Substitutions in a nanobody against a bacterial YdhG-like protein

The nanobody covered a patch of a bacterial YdhG-like domain-containing protein where strands bearing aromatic side chains meet several loops. Binding here was forecast by a model that predicts structures, so every structure and outcome was computed and none was measured.

Target: MKNAPVSTIDQYIRQAPREVQAKLKEMRAIIKSALPPETTEKISYQMPTFFLRGNLVHFAAFKNHIGFYPTPTGVSAFEKELEKYETSKGAIQFPFGKPLPAALIKRIVKYRASENLNKK

Starting nanobody: QVQLVESGGGLVQAGGSLRLSCAASGSTSNILFMGWYRQAPGKQRDFLAVITFDGSTNYADSVKGRFTISRDNAKNTAYLQMNSLKVEDTAVYYCAALLDQDTDDDYWGQGTQVTVSS

Residues are numbered sequentially along each chain, without an antibody numbering scheme. The covered surface ran from the target's Y45 and M47, across H58 and Y69, to F62 and the loop holding K89. Each design was built on, and compared with, the best one so far, called the template. All substitutions were in the binder.

The first design carried F53R in CDR2, where the phenylalanine lay against the target's K89. When it was introduced, the predicted complex was about as tight as before, and the template stayed. The arginine hydrogen-bonded to the backbone of K89 but brought two positive charges close together, and the binder's S29 lost its backbone bond to that lysine. Gains and losses may have cancelled.

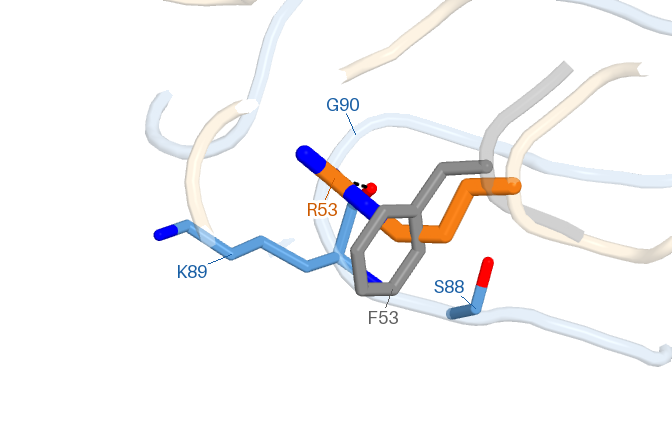
F53R beside the target's S88, K89 and G90, with the old side chain gray, the new one orange and target residues blue. Throughout, dashed lines are the polar contacts of just the one model drawn; the text follows the consensus of the predictions, so the two can differ.

F33Y altered a CDR1 ring nestled among the target's Y45, M47, H58 and Y69. The prediction was strongly unfavorable, and the model could not place the binder with confidence. Tyrosine adds only a hydroxyl, which suggests that this site had little room for an extra polar group.

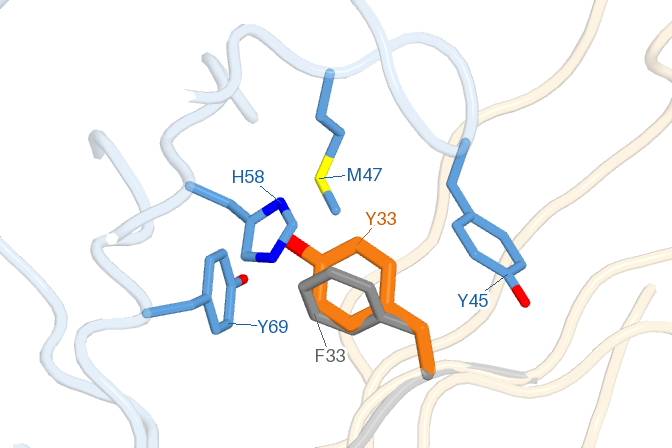
F33Y, laid onto the template's pose, with the target's Y45, M47, H58 and Y69.

F33N replaced the same ring with a small amide. With this substitution, the complex was expected to form far less readily. No reliable pose emerged, probably because asparagine could not supply the broad nonpolar surface that those target residues had rested on.

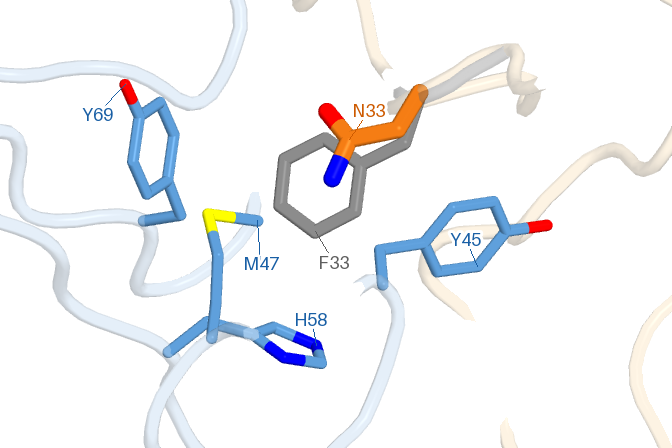
F33N, laid onto the template's pose, with the target's Y45, M47, H58 and Y69.

D54L changed a CDR2 aspartate that touched the target's A91 and hydrogen-bonded to its Q93. Here the substitution sharply lowered predicted binding and left the pose uncertain. A hydrophobic side chain may have been a poor replacement for a carboxylate at this fairly polar spot.

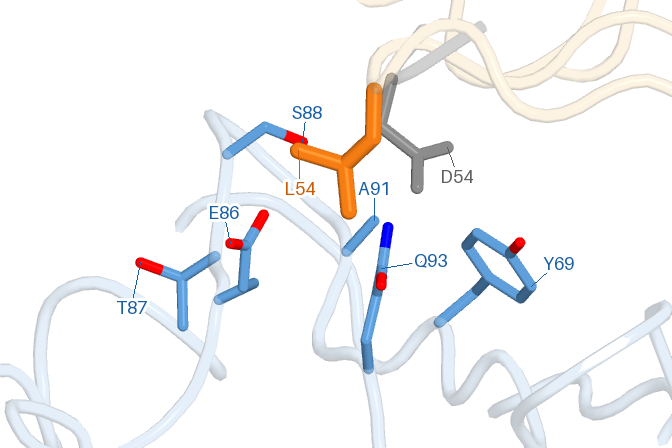
D54L near the target's S88, A91 and Q93.

A96D/D104N changed two CDR3 residues: A96 sat against the target's Y45, while D104 only grazed its N55. This variant was predicted to bind much less strongly, with no dependable pose. Pressing a charge against the tyrosine ring could have been costly, but the two substitutions were not tested separately.

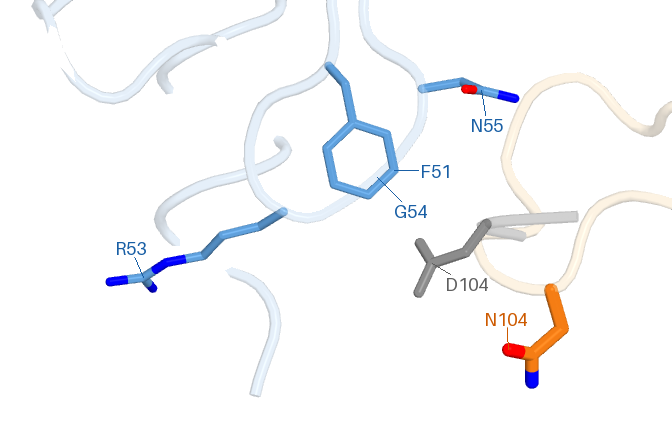
D104N near the target's R53, G54 and N55.

L98F enlarged a CDR3 leucine that leaned on the target's Y45 and hydrogen-bonded to it through the backbone. With L98F, the modelled hold on the target loosened greatly. The pose was unresolved, but a rigid, bulkier ring may not have fitted where the leucine did.

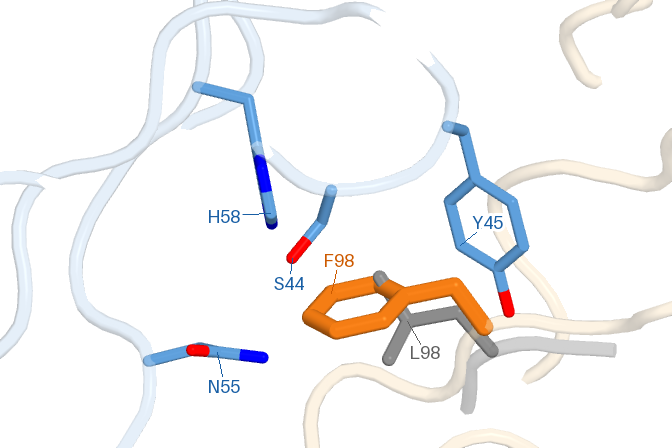
L98F near the target's S44, Y45, N55 and H58.

L32V/D54T shortened the CDR1 leucine touching the target's G90 and replaced the aspartate beside its A91 and Q93. When the pair was introduced, the computed complex was far weaker and had no trustworthy pose. Losing the carboxylate again may have mattered, although the valine could also have contributed.

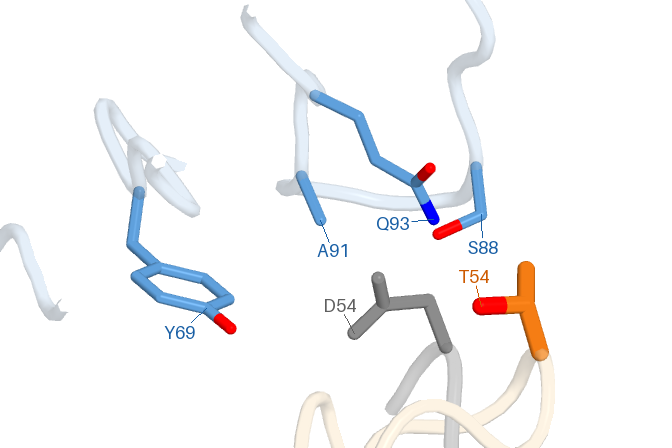
D54T near the target's Y69, S88, A91 and Q93.

D54P put proline in place of that same aspartate next to A91 and Q93. It was predicted to be unfavorable, and the binder's placement was again doubtful. Proline removes the charge and also restricts the backbone, and either could have unsettled CDR2.

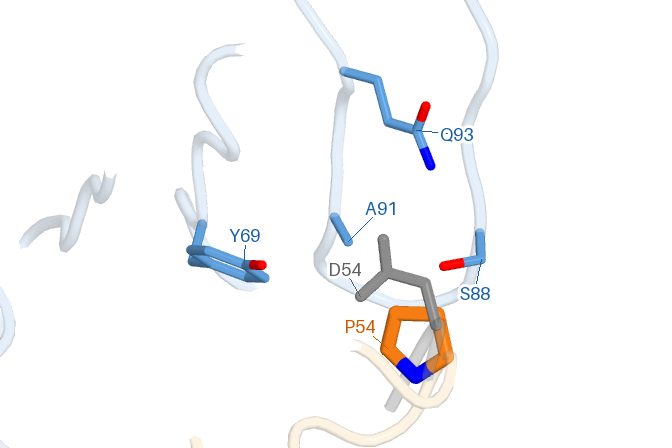
D54P near the target's Y69, S88, A91 and Q93.

A97E changed a CDR3 residue whose backbone hydrogen-bonded to the target's Y45. On making this substitution, the complex was expected to form about as readily, so the starting nanobody remained the template. The bond survived, presumably because it did not involve the side chain. Elsewhere, the binder's T103 gained a backbone bond to the target's N55, and its S62 lost touch with the target's K2.

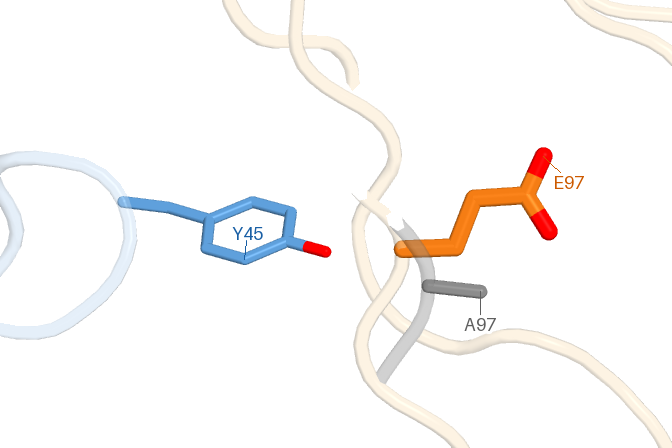
A97E beside the target's Y45.

T52K lengthened a CDR2 residue that rested on the target's Y69. Here the substitution kept predicted binding roughly steady and was not adopted. The lysine lay against the target's F62 instead, but the binder took a different pose, so this said little about whether lysine suited the original site.

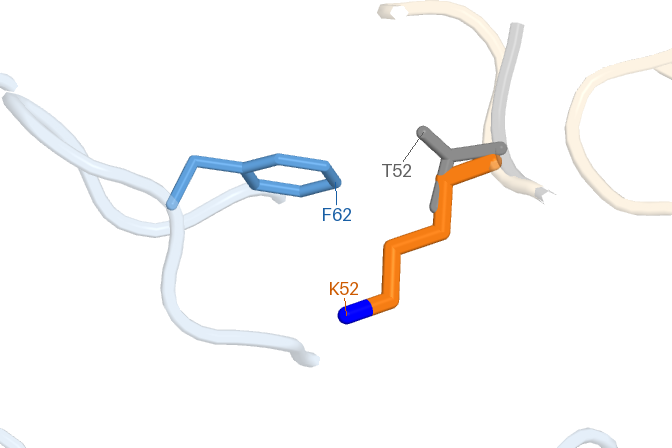
T52K with the target's F62, the old binder laid onto the new pose.

L32Q/G35A changed the leucine on the target's G90 and a glycine that only brushed its Y45. The variant was predicted to bind more strongly and became the template. Q32 lay on the target's Y69 and hydrogen-bonded to the backbone of K89, while the new methyl of A35 met Y45. The binder's V50, N58 and T103 gained contacts with the target's M47, F62 and N55, respectively, although its Y37 left Y45 and its S62 left K2. Both the added hydrogen bond and the filling of a small gap were plausible causes, and neither was isolated.

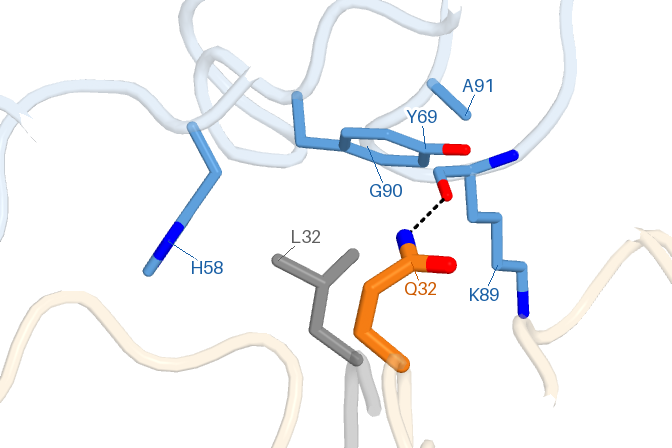
L32Q among the target's H58, Y69, K89, G90 and A91.

F33I/A97L replaced the ring among the target's Y45, M47, H58 and Y69, along with the alanine whose backbone bonded to Y45. With this pair, the predicted hold loosened greatly and no convincing pose was found. The other substitutions of F33 cast suspicion on the isoleucine, but an effect of A97L could not be excluded.

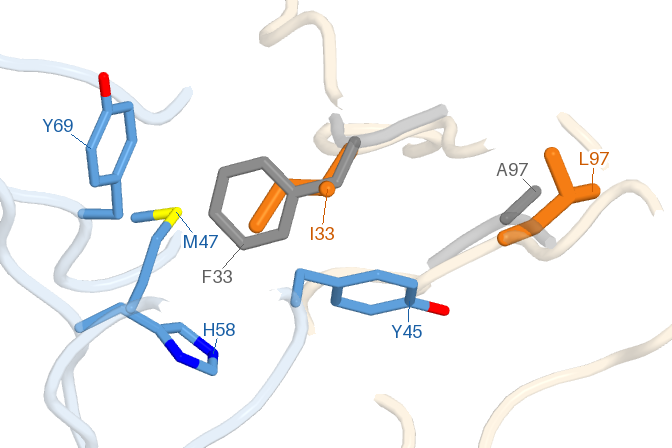
F33I/A97L with the target's Y45, M47, H58 and Y69.

F53R was then tried on the L32Q/G35A template, in which F53 made only glancing contact with the target's S88. When it was introduced, the predicted complex was tighter, and this design became the template. The arginine again lay along K89 and bonded to its backbone despite the like charges, while the binder's T103 lost its bond to N55. This time the phenylalanine had little contact to give up and the S29 bond was not lost, which may explain why the same substitution fared differently.

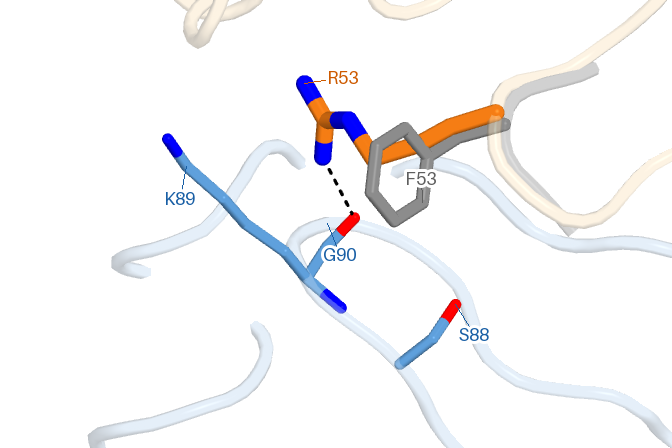
F53R beside the target's S88, K89 and G90.

F33L offered another aliphatic replacement for the ring touching the target's Y45, M47, H58 and Y69. The computed effect was strongly unfavorable. Leucine kept Y45 and M47 but did not reach H58 or Y69. The binder's V50 also came away from Y45 and M47, although its T52 gained contact with F62. Hydrophobicity alone seemed insufficient without the size and flat shape of phenylalanine.

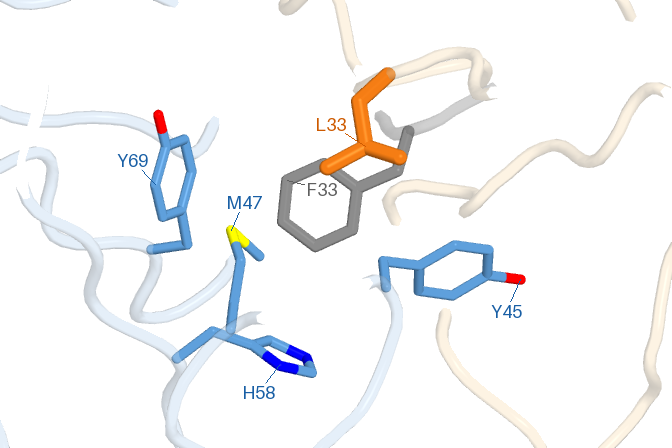
F33L among the target's Y45, M47, H58 and Y69.

S56N changed a CDR2 serine resting on the target's F62. With this substitution, the complex was expected to form more readily, and the design became the template. Asparagine kept the F62 contact and added a hydrogen bond to the target's H65, probably because its amide reached just far enough. The binder's D54 lost its bond to Q93, so that particular bond appeared dispensable.

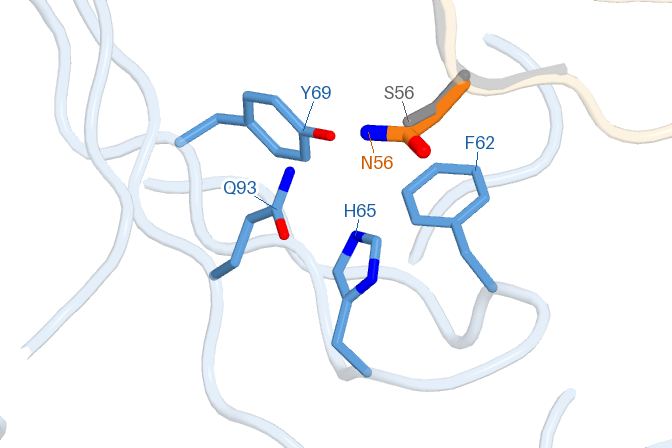
S56N near the target's F62, H65, Y69 and Q93.

S29Q lengthened a CDR1 residue whose backbone bonded to the target's K89. Here the substitution left predicted binding about level, and the serine was kept. Glutamine made the same backbone bond, and its longer side chain apparently added nothing.

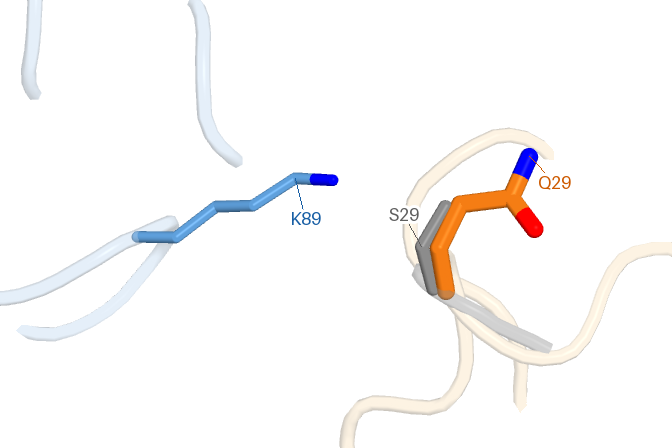
S29Q beside the target's K89.

N56R replaced the asparagine that touched the target's F62 and bonded to its H65. The variant was predicted to bind less strongly. Arginine lay against both residues but made no hydrogen bond to H65. The binder's N30 and Q32 also lost their bonds to K89, and Q32 came off Y69, suggesting that the long side chain had shifted the fit as far away as CDR1.

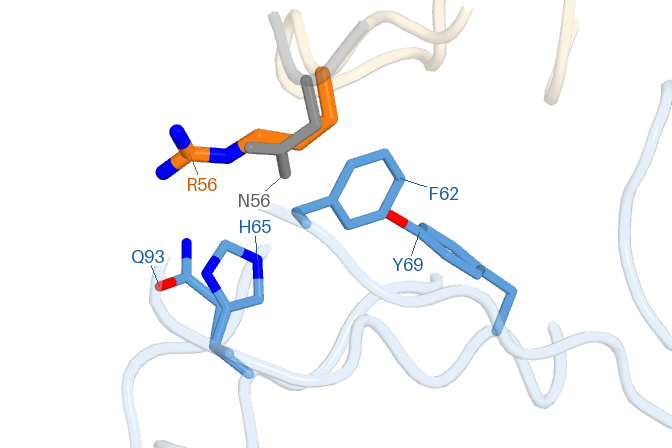
N56R near the target's F62, H65, Y69 and Q93.

D54E extended the aspartate, which by now only skimmed the target's Y69, S88, A91 and Q93. With D54E, the modelled hold was essentially unchanged, and the template stood. Glutamate touched S88 and A91 and hydrogen-bonded to S88, without a net gain. It was the only tolerated replacement here and the only one to keep the charge, which hinted that acidity mattered, although it was tested on a later template than the others.

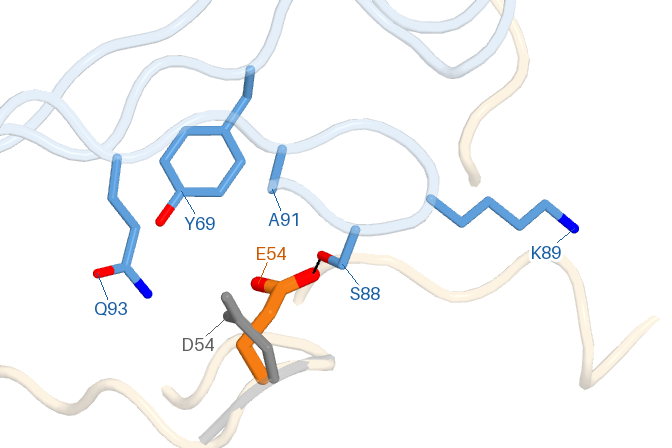
D54E near the target's S88, K89, A91 and Q93.

D100S/D106Q removed two CDR3 charges: D100 touched the target's P72, and D106 both lay against and hydrogen-bonded to its Y45. When the pair was introduced, the predicted complex was weaker. Both new residues still touched their partners, but the hydrogen bond to Y45 disappeared, as did one from the binder's N58 to the backbone of the target's A61. Those losses may account for the decline, which could not be assigned to either substitution alone.

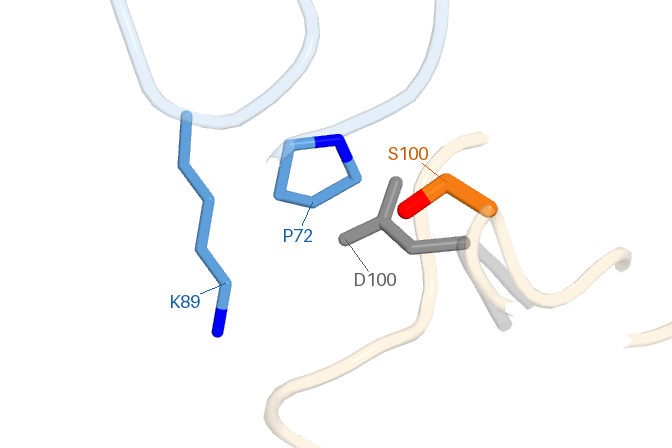
D100S with the target's P72 and K89.

The best design overall carried L32Q/G35A/F53R/S56N. It was predicted to bind far better than the starting nanobody, with a confidently modelled interface.

Final nanobody: QVQLVESGGGLVQAGGSLRLSCAASGSTSNIQFMAWYRQAPGKQRDFLAVITRDGNTNYADSVKGRFTISRDNAKNTAYLQMNSLKVEDTAVYYCAALLDQDTDDDYWGQGTQVTVSS

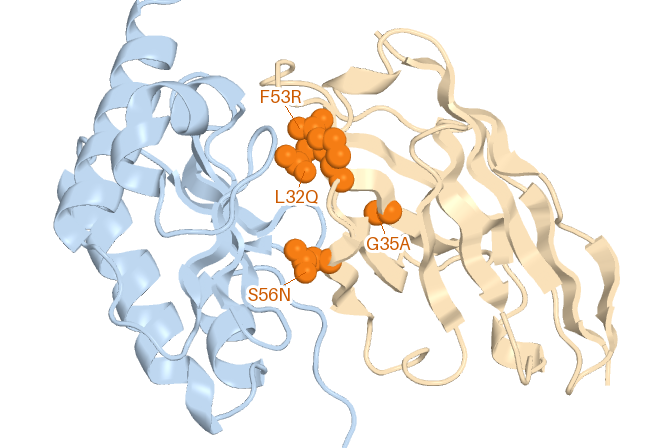
The whole final complex, with the target pale blue, the binder pale orange and the side chains that differ from the start as orange spheres.

Against this target, the predictions favored a close-fitting, largely nonpolar core. They called for phenylalanine at binder position 33, among the target's Y45, M47, H58 and Y69. The target's Y45 was further enclosed by the binder's A35, F47, V50, A96, L98 and D106, with backbone bonds from positions 97 and 98. Around that core, they favored polar side chains of suitable reach: glutamine at 32 (tested with alanine at 35) and, on that background, arginine at 53, both bonding to the backbone of the target's K89, along with asparagine at 56 for its H65 and an acidic residue at 54. Positions 29 and 97, which bonded through their backbones, each accepted a longer polar side chain without benefit.

The predictions disfavored every tested replacement of F33, a ring at 98, arginine at 56 and uncharged replacements at 54. Less certainly, because the evidence came from paired substitutions, they also argued against a charge at 96 and against giving up the aspartates at 100 and 106.